# Reading a minibinder interface on a MaoC-like protein

An arginine projects from a strand of the target, a MaoC-like domain-containing protein from Actinomycetes, and meets both aromatic and acidic side chains of a 72-residue minibinder. The binder pairs its own second strand with that target strand, rests a helix nearby, and lays a long loop across the adjoining surface.

Target sequence: MTQAQTLAKGDILAEDTHLITRESLVRYAGAAGDFNSIHYSDQAAKDAGLPGVLAHGMLTGALALQTVIDWLGGDSTRIRSYETRFTRPVVVDASAGAKVVVTAKVGKVEDDSIRVDLVVKCDDTTVLGKTQATVAR

Starting binder sequence: GKKKLLFVRFRFNLLGHPVVLELLSKKVREKAVEHLSRIFGVEINYTEEIVSTEDDDYEYEDYEDYENYDKF

Co-folded model of the target and the binder:
């Protein structure tokens, strides 16, 4: 089984769907110490003028990176750097949650690293922009 | 063309790894730092600058539906 695959810009490395639930937000709130009620109360979100209960932006950013970690077989030590741009909220429905689709592509190939570009969408709408990880070869 | 937007760019190291976050609002900076500090048990030191979407060379995502959003 050859695994010495030549990677080129544009190659699709992985595509994952991450389900965010209201329970996910409770767990993240506990870990991060962020209990803002817009993340669990429909009334609080409405009062704040939001389209619904929102996922924490940092959680969404972390899930995008998880797609790269999974592609690497769990070897997060190969990730040298990460960047993301927060552009649009993720609304988490009480029953259906939110499905965040992450597509990982080769953006640039260098001698000792690969830049992985991530397309991150919820409801077919981009929710993170300029999302990239640099991975050691 | 595309809509011009300005972002606040944070640069910091997390456990020895460069991380960049770009946010439409400075209000969310403290939240991001607090989240990471709490989760990883480390102090986050960062720099910030303003960047514009006009300077992007990024080809794989659209900005068409971006909102000026400061909730986090």
């Amino acid at each position: 089984m050859t695994q010495a695959q030549t990677l080129a810009k544009g190659d699709i490395l992985a595509e994952d769907t991450h389900l965010i639930t209201r329970e996910s937000l409770v767990r993240y709130a506990g870990a991060a110490g962020d209990f803002n009620s817009i993340h669990y109360s429909d009334q609080a979100a409405k009062d704040a003028g939001l389209p619904g209960v929102l996922a924490h932006g940092m959680l969404t950013g972390a899930l995008a990176l998880q797609t790269v970690i999974d592609w690497l077989g769990g070897d997060s030590t190969r990730i040298r750097s990460y960047e993301t741009r927060f552009t649009r909220p993720v609304v988490v429905d009480a029953s259906a949650g939110a499905k965040v689709v992450v597509t990982a592509k080769v953006g640039k190939v260098e001698d000792d690293s690969i830049r992985v570009d991530l397309v991150v969408k919820c409801d077919d709408t981009t929710v993170l922009g300029k999302t990239q990880a640099t991975v050691a070869r | 063309g595309k809509k011009k937007l300005l972002f606040v760019r944070f640069r910091f190291n997390l456990l020895g790894h460069p991380v960049v976050l770009e946010l439409l609002s400075k209000k969310v900076r403290e939240k991001a730092v607090e989240h990471l500090s709490r989760i990883f048990g480390v102090e986050i030191n960062y720099t910030e600058e303003i960047v514009s979407t006009e300077d992007d060379d990024y080809e794989y995502e659209d900005y068409e539906d971006y909102e000026n959003y400061d909730k986090f």

The arginine is the target's R85, and next to it F86 offers a hydrophobic surface, as does M58 under the binder's helix. All structures and binding changes here are a model's predictions, not measurements. Each mutant is built on the best design so far and compared with it.

## Either end of the paired strand

H17E replaces a histidine in the binder's second strand that hydrogen-bonds to the backbone of target I79. Predicted affinity is much lower, and the mutant has no reliable bound arrangement. A glutamate may be unable to replace that bond, and its charge would be costly to shield from water.

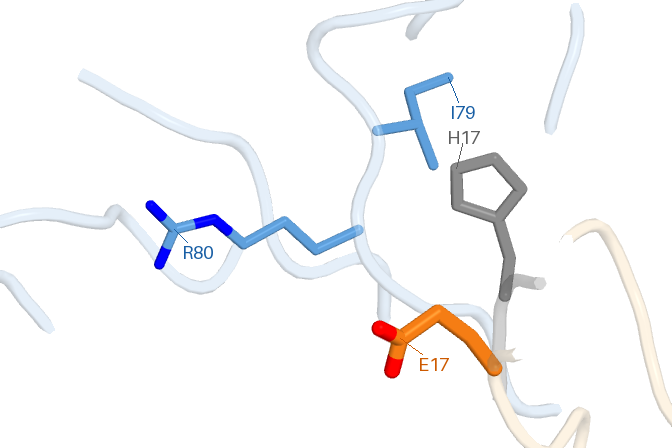
H17E is overlaid on the earlier design's pose, with the old side chain in gray, the new one in orange, and target I79 and R80 in blue. Dashes in these pictures mark polar contacts in a single prediction; only those that persist from model to model count as bonds in the text.

Just past that strand, L24E changes a binder leucine that only grazes target F86. Predicted affinity decreases sharply, and the binder's placement becomes uncertain. So light a contact hardly explains the loss, though a charge may be unwelcome beside the aromatic ring.

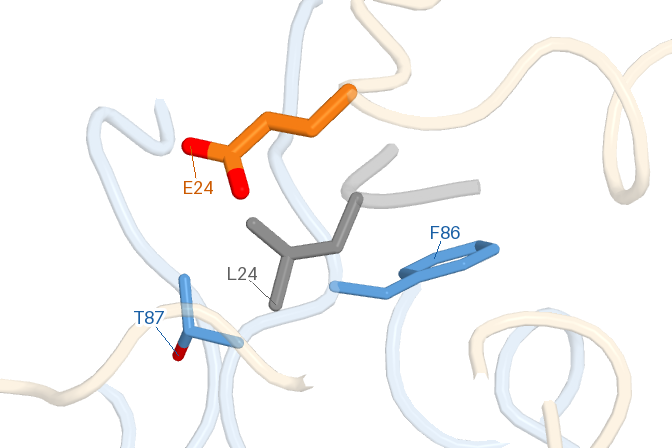
L24E is shown with target F86 and T87.

## The long loop and the two strands

E61I and Y66W come together in the binder's long loop, where E61 rests against target G129 and Y66 against target T87. This mutant has far lower predicted affinity and no dependable pose. Either the lost charge or the larger ring could be responsible.

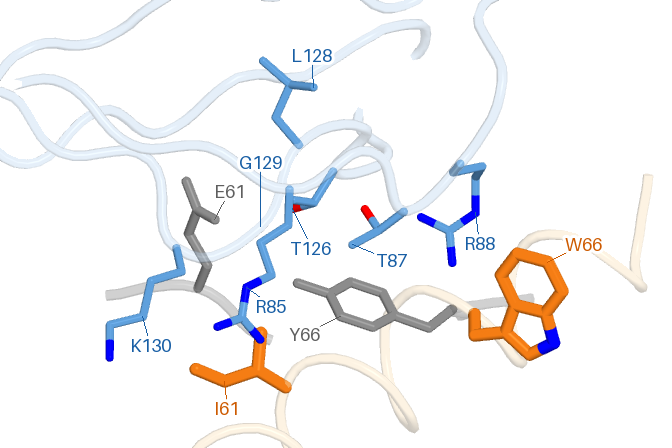
E61I and Y66W appear with target residues including T87, R88 and G129.

F7Y adds a hydroxyl to a ring on the binder's first strand that lies against target R85. Predicted affinity is much lower. The new contacts cannot be trusted, but the hydroxyl may land where it has neither room nor a hydrogen-bond partner.

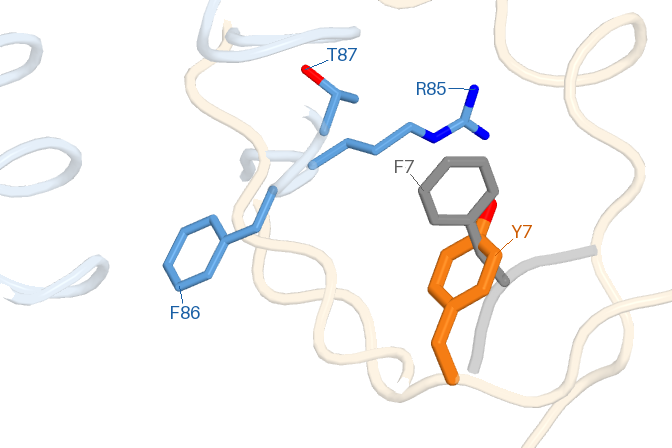
F7Y is laid onto the earlier pose beside target R85, F86 and T87.

Near the binder's C terminus, K71F replaces a lysine that brushes target I38 and A48. The result is a large decrease in predicted affinity, with no well-defined complex. These nonpolar neighbours would seem to suit phenylalanine, so the contacts leave the result unexplained.

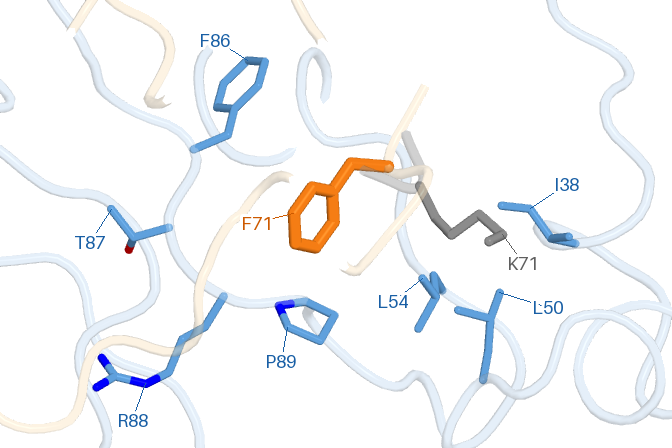
K71F is shown among target I38, L50, L54 and P89.

The next mutant combines H17Y with K31N. Binder H17 bonds to the backbone of target I79, while K31, in the binder's helix, only just reaches target D34. Predicted affinity is lower, and the pose is uncertain. Tyrosine may be too bulky at position 17, although its effect cannot be separated from that of the helix swap.

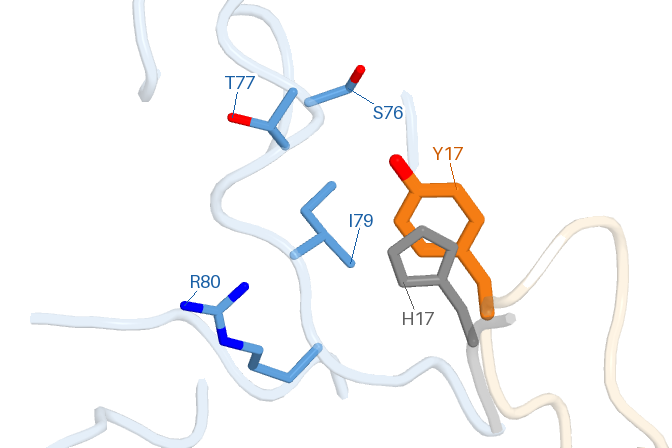
H17Y appears with target S76, T77, I79 and R80.

E61K reverses the charge of the binder glutamate that lies against target G129. Predicted affinity decreases steeply, and no convincing pose remains. Target R85, R88 and K130 make this region positive, so it plausibly prefers an acid, which would also fit the mutant containing E61I.

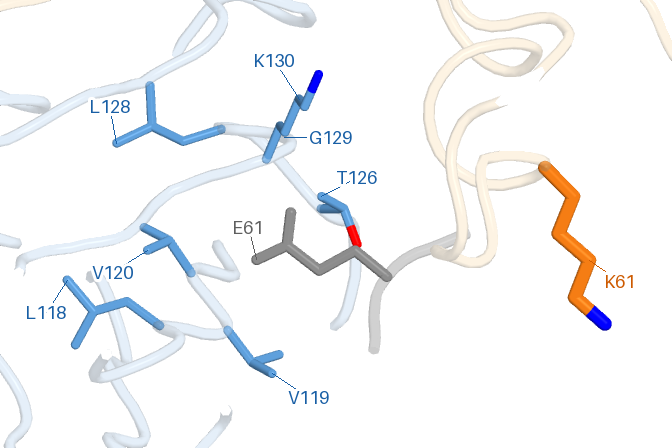
E61K is superimposed on the earlier pose near target T126, L128, G129 and K130.

F7N and V19Y alter both binder strands, removing the ring that leans on target R85 and enlarging a valine that skims target Y82. Predicted affinity is far lower, with the binding geometry unresolved. Lost packing or a disturbed binder sheet could explain this, and neither swap can be singled out.

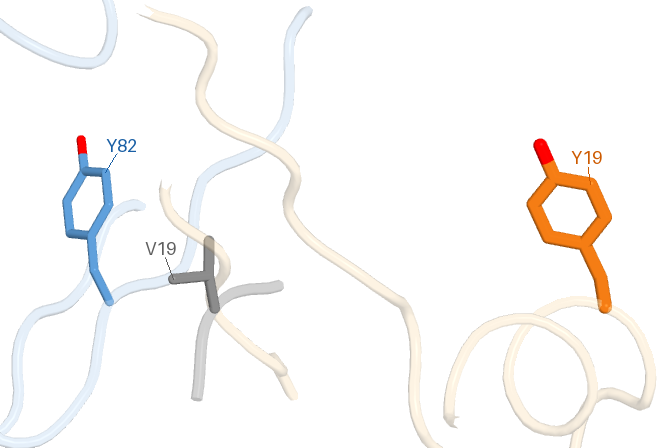
V19Y is placed on the earlier pose next to target Y82.

Y58D replaces a binder loop tyrosine that covers target G129 and K130 and hydrogen-bonds to the K130 backbone. A large decrease in predicted affinity follows, and the binder cannot be placed with confidence. Aspartate gives up the ring's surface and may also bring negative charge too near target D117.

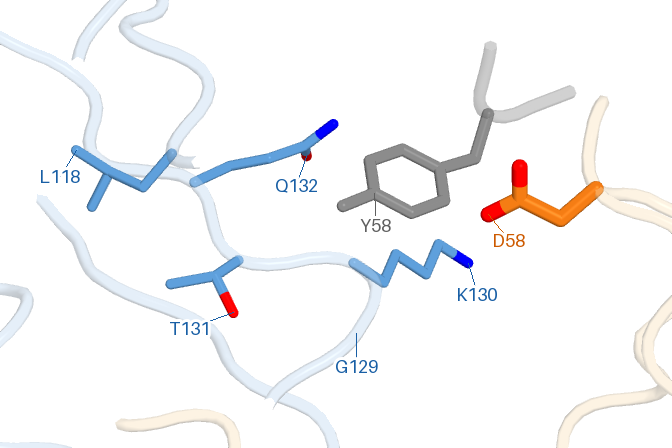
Y58D is overlaid on the earlier pose with target L118, G129, K130 and Q132.

## The helix and the start of the paired strand

In the binder's helix, H35I replaces a histidine that hydrogen-bonds to target Y28 and D34 and nestles against them and target A32 and M58. Predicted affinity is much lower, so the starting sequence is still the best design so far. No reliable pose emerges, but the likely cost is that isoleucine's side chain cannot form those hydrogen bonds.

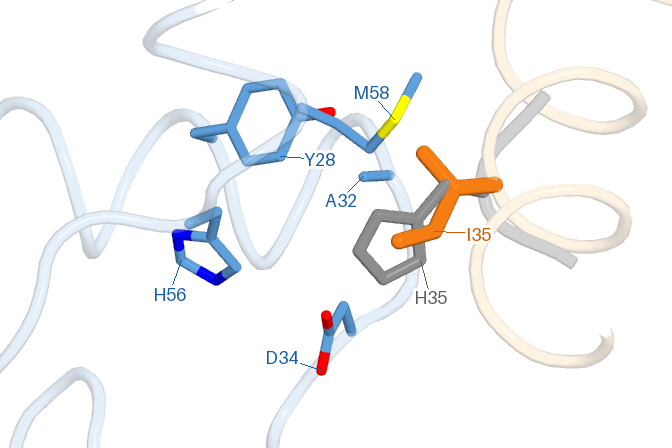
H35I is shown with target Y28, A32, D34, H56 and M58.

H17L puts leucine in place of the binder histidine bonded to the backbone of target I79. Predicted affinity is much higher, and this mutant becomes the best design so far. L17 lies against target I79, R80 and S81, and farther along the strand, binder L21 gains contact with target F86. A medium-sized nonpolar side chain seems to seat this end of the strand better than histidine, glutamate or, less certainly, tyrosine.

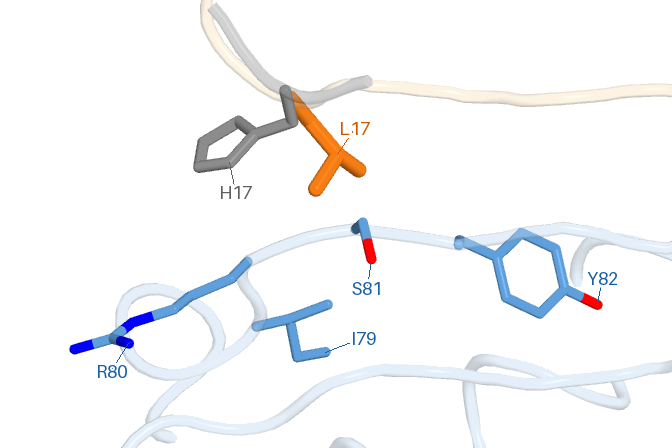
H17L appears beside target I79, R80, S81 and Y82.

## The loop's tail and the middle of the interface

With L17 in place, E67F replaces a binder glutamate that leans on target R88, forms a salt bridge with it, and pairs its backbone with target T87. Predicted affinity decreases, and the swap is dropped. F67 keeps the backbone bond and reaches target L50, L54 and P89, but binder Y69 loses P89 and binder K71 loses L50. The ring appears to displace its own neighbours, and gains elsewhere, including a bridge from binder E61 to target R88, apparently do not compensate.

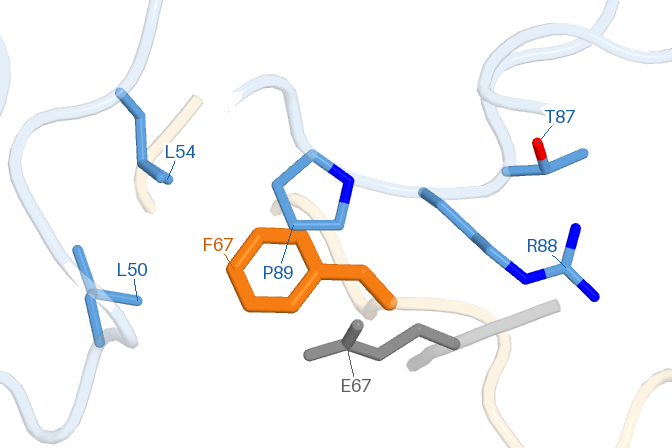
E67F is shown with target L50, L54, T87, R88 and P89.

L23A shortens a binder strand residue resting on target F86, and its companion K71Y replaces the lysine that now contacts target L50. Predicted affinity increases, and both swaps are carried forward. Y71 spreads over target I38, L50 and L54, while A23 only grazes F86 and binder V28 gains contact with that ring. Better coverage of the nonpolar patch is a plausible reason, but neither swap is tested alone. The result for K71F in the starting design warns against assuming that any ring will do.

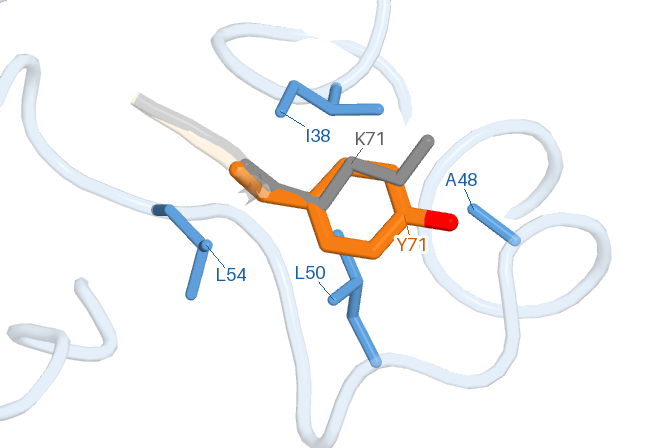
K71Y appears among target I38, A48, L50 and L54.

V20I is paired with Y58S. Binder V20 makes backbone hydrogen bonds with target Y82 and T84 and touches E83. Binder Y58 now contacts target D117, G129, K130 and Q132 and bonds to the L118 backbone. Predicted affinity is essentially unchanged, and the pair is not kept.

I20 preserves valine's contacts, whereas S58 makes no lasting ones and binder Y60 loses target K105 and V119. Binder Y71 gains a bond to the backbone of target R88, which may offset some of the loss. The ring at position 58 thus looks dispensable here, so the Y58D result may reflect the added charge or the different background.

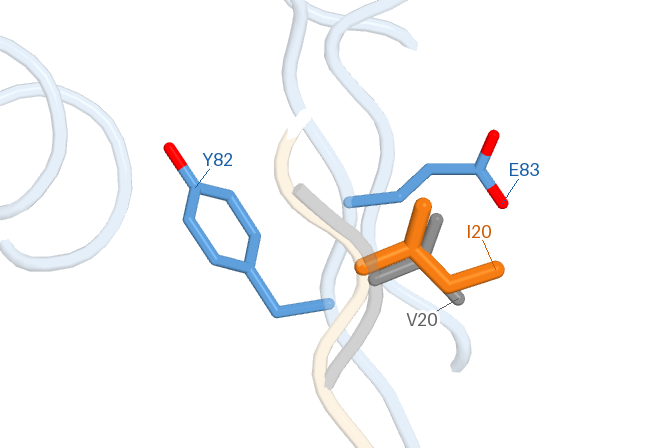
V20I is shown with target Y82 and E83.

## Around the target's arginines

E22D shortens a binder acid that forms a salt bridge with target R85, pairs its backbone with T84 and F86, and sits near the like-charged E83. It comes with R29V, at a binder helix position with no stable target contact. Predicted affinity is higher, and both swaps join the best design so far.

D22 retains the same contacts, and V29 brushes target F86. Binder E61 shifts its salt bridge from target R85 to R88 and binder Y58 gains target T131, while the helix loses its bridge from K31 to target D34. A small resettling of the interface may be responsible, but the contacts do not show which swap matters.

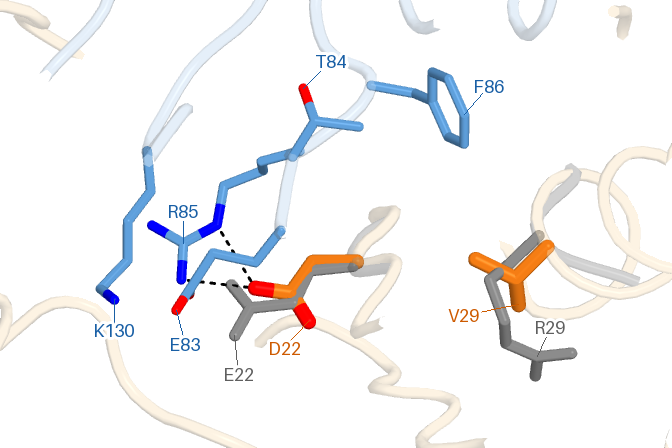
E22D and R29V appear with target E83, T84, R85, F86 and K130.

R38V changes a binder helix residue lying against target A32. Alongside it, D57E lengthens a loop acid that bridges to target R115 and bonds through its backbone to R115 and Q132. Predicted affinity stays about level, and neither swap is retained. Both new residues reproduce the old contacts, which suggests some freedom in side-chain length, although binder Y58 loses target T131 and binder Y66 loses its bond to target R88.

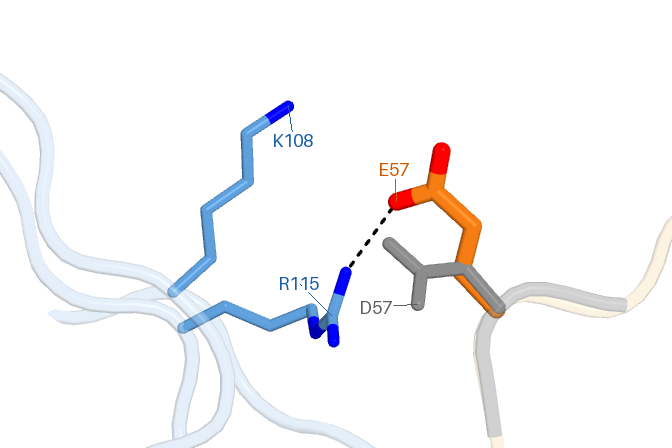
D57E is shown with target K108 and R115.

F7A and D56A trim binder side chains around target R85: F7 lies against it, while D56 forms a salt bridge with it and touches target K130. Predicted affinity decreases. Neither alanine holds a steady contact, and binder R9 loses a bridge to target E83. Binder T53 now engages R85, but probably cannot make up for the ring and the acid together.

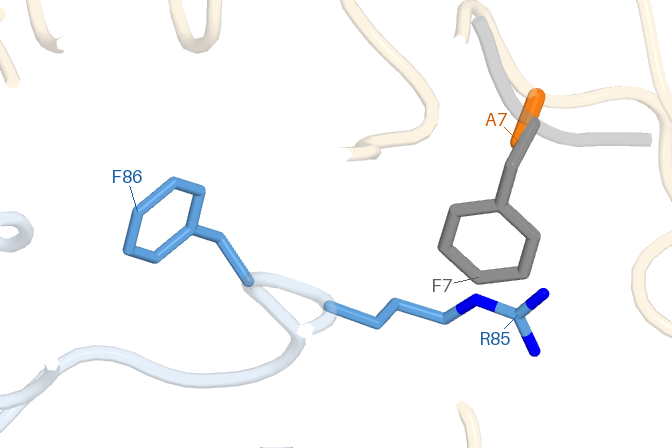
F7A appears beside target R85 and F86.

## The whole interface

The best design overall carries H17L, E22D, L23A, R29V and K71Y, and its predicted affinity is much higher than that of the start.

Final binder sequence: GKKKLLFVRFRFNLLGLPVVLDALSKKVVEKAVEHLSRIFGVEINYTEEIVSTEDDDYEYEDYEDYENYDYF

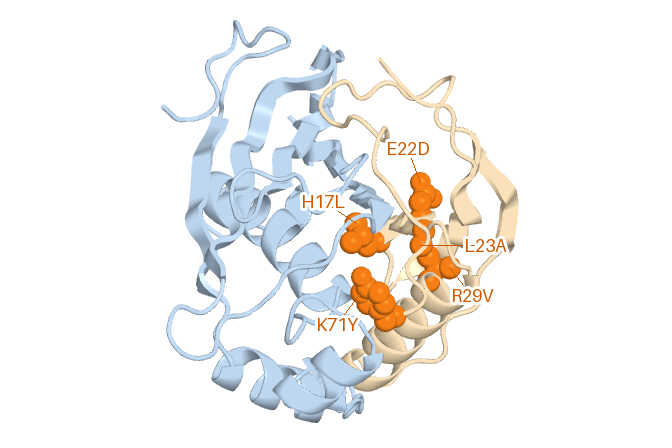
The final complex is shown with the target in pale blue, the binder in pale orange, and side chains that differ from the start as orange spheres.

The predictions favor a binder strand whose backbone, at positions 18, 20 and 22, pairs with target Y82, T84 and F86. Leucine at position 17, against target I79 to S81, is the only gain traced to a single swap. Binder L21 covers target M58 and F86, while the helix is best served by a residue that both packs and hydrogen-bonds, as H35 does with target Y28 and D34.

Around target R85 and R88, the favored design keeps phenylalanine at binder position 7 and acids at 22, 56, 61 and 67. It sets Y71 against target I38 and L50 together with a small residue at 23, and combines D22 with V29, though each gain belongs to the pair. Binder positions 20, 38, 57 and 58 tolerate some change in paired swaps.

The predictions argue against acids at binder positions 17, 24 and 58, lysine at 61, isoleucine at 35 and tyrosine at 7. They also disfavor phenylalanine as a lone swap at 67 or 71, even with nonpolar target surface close by.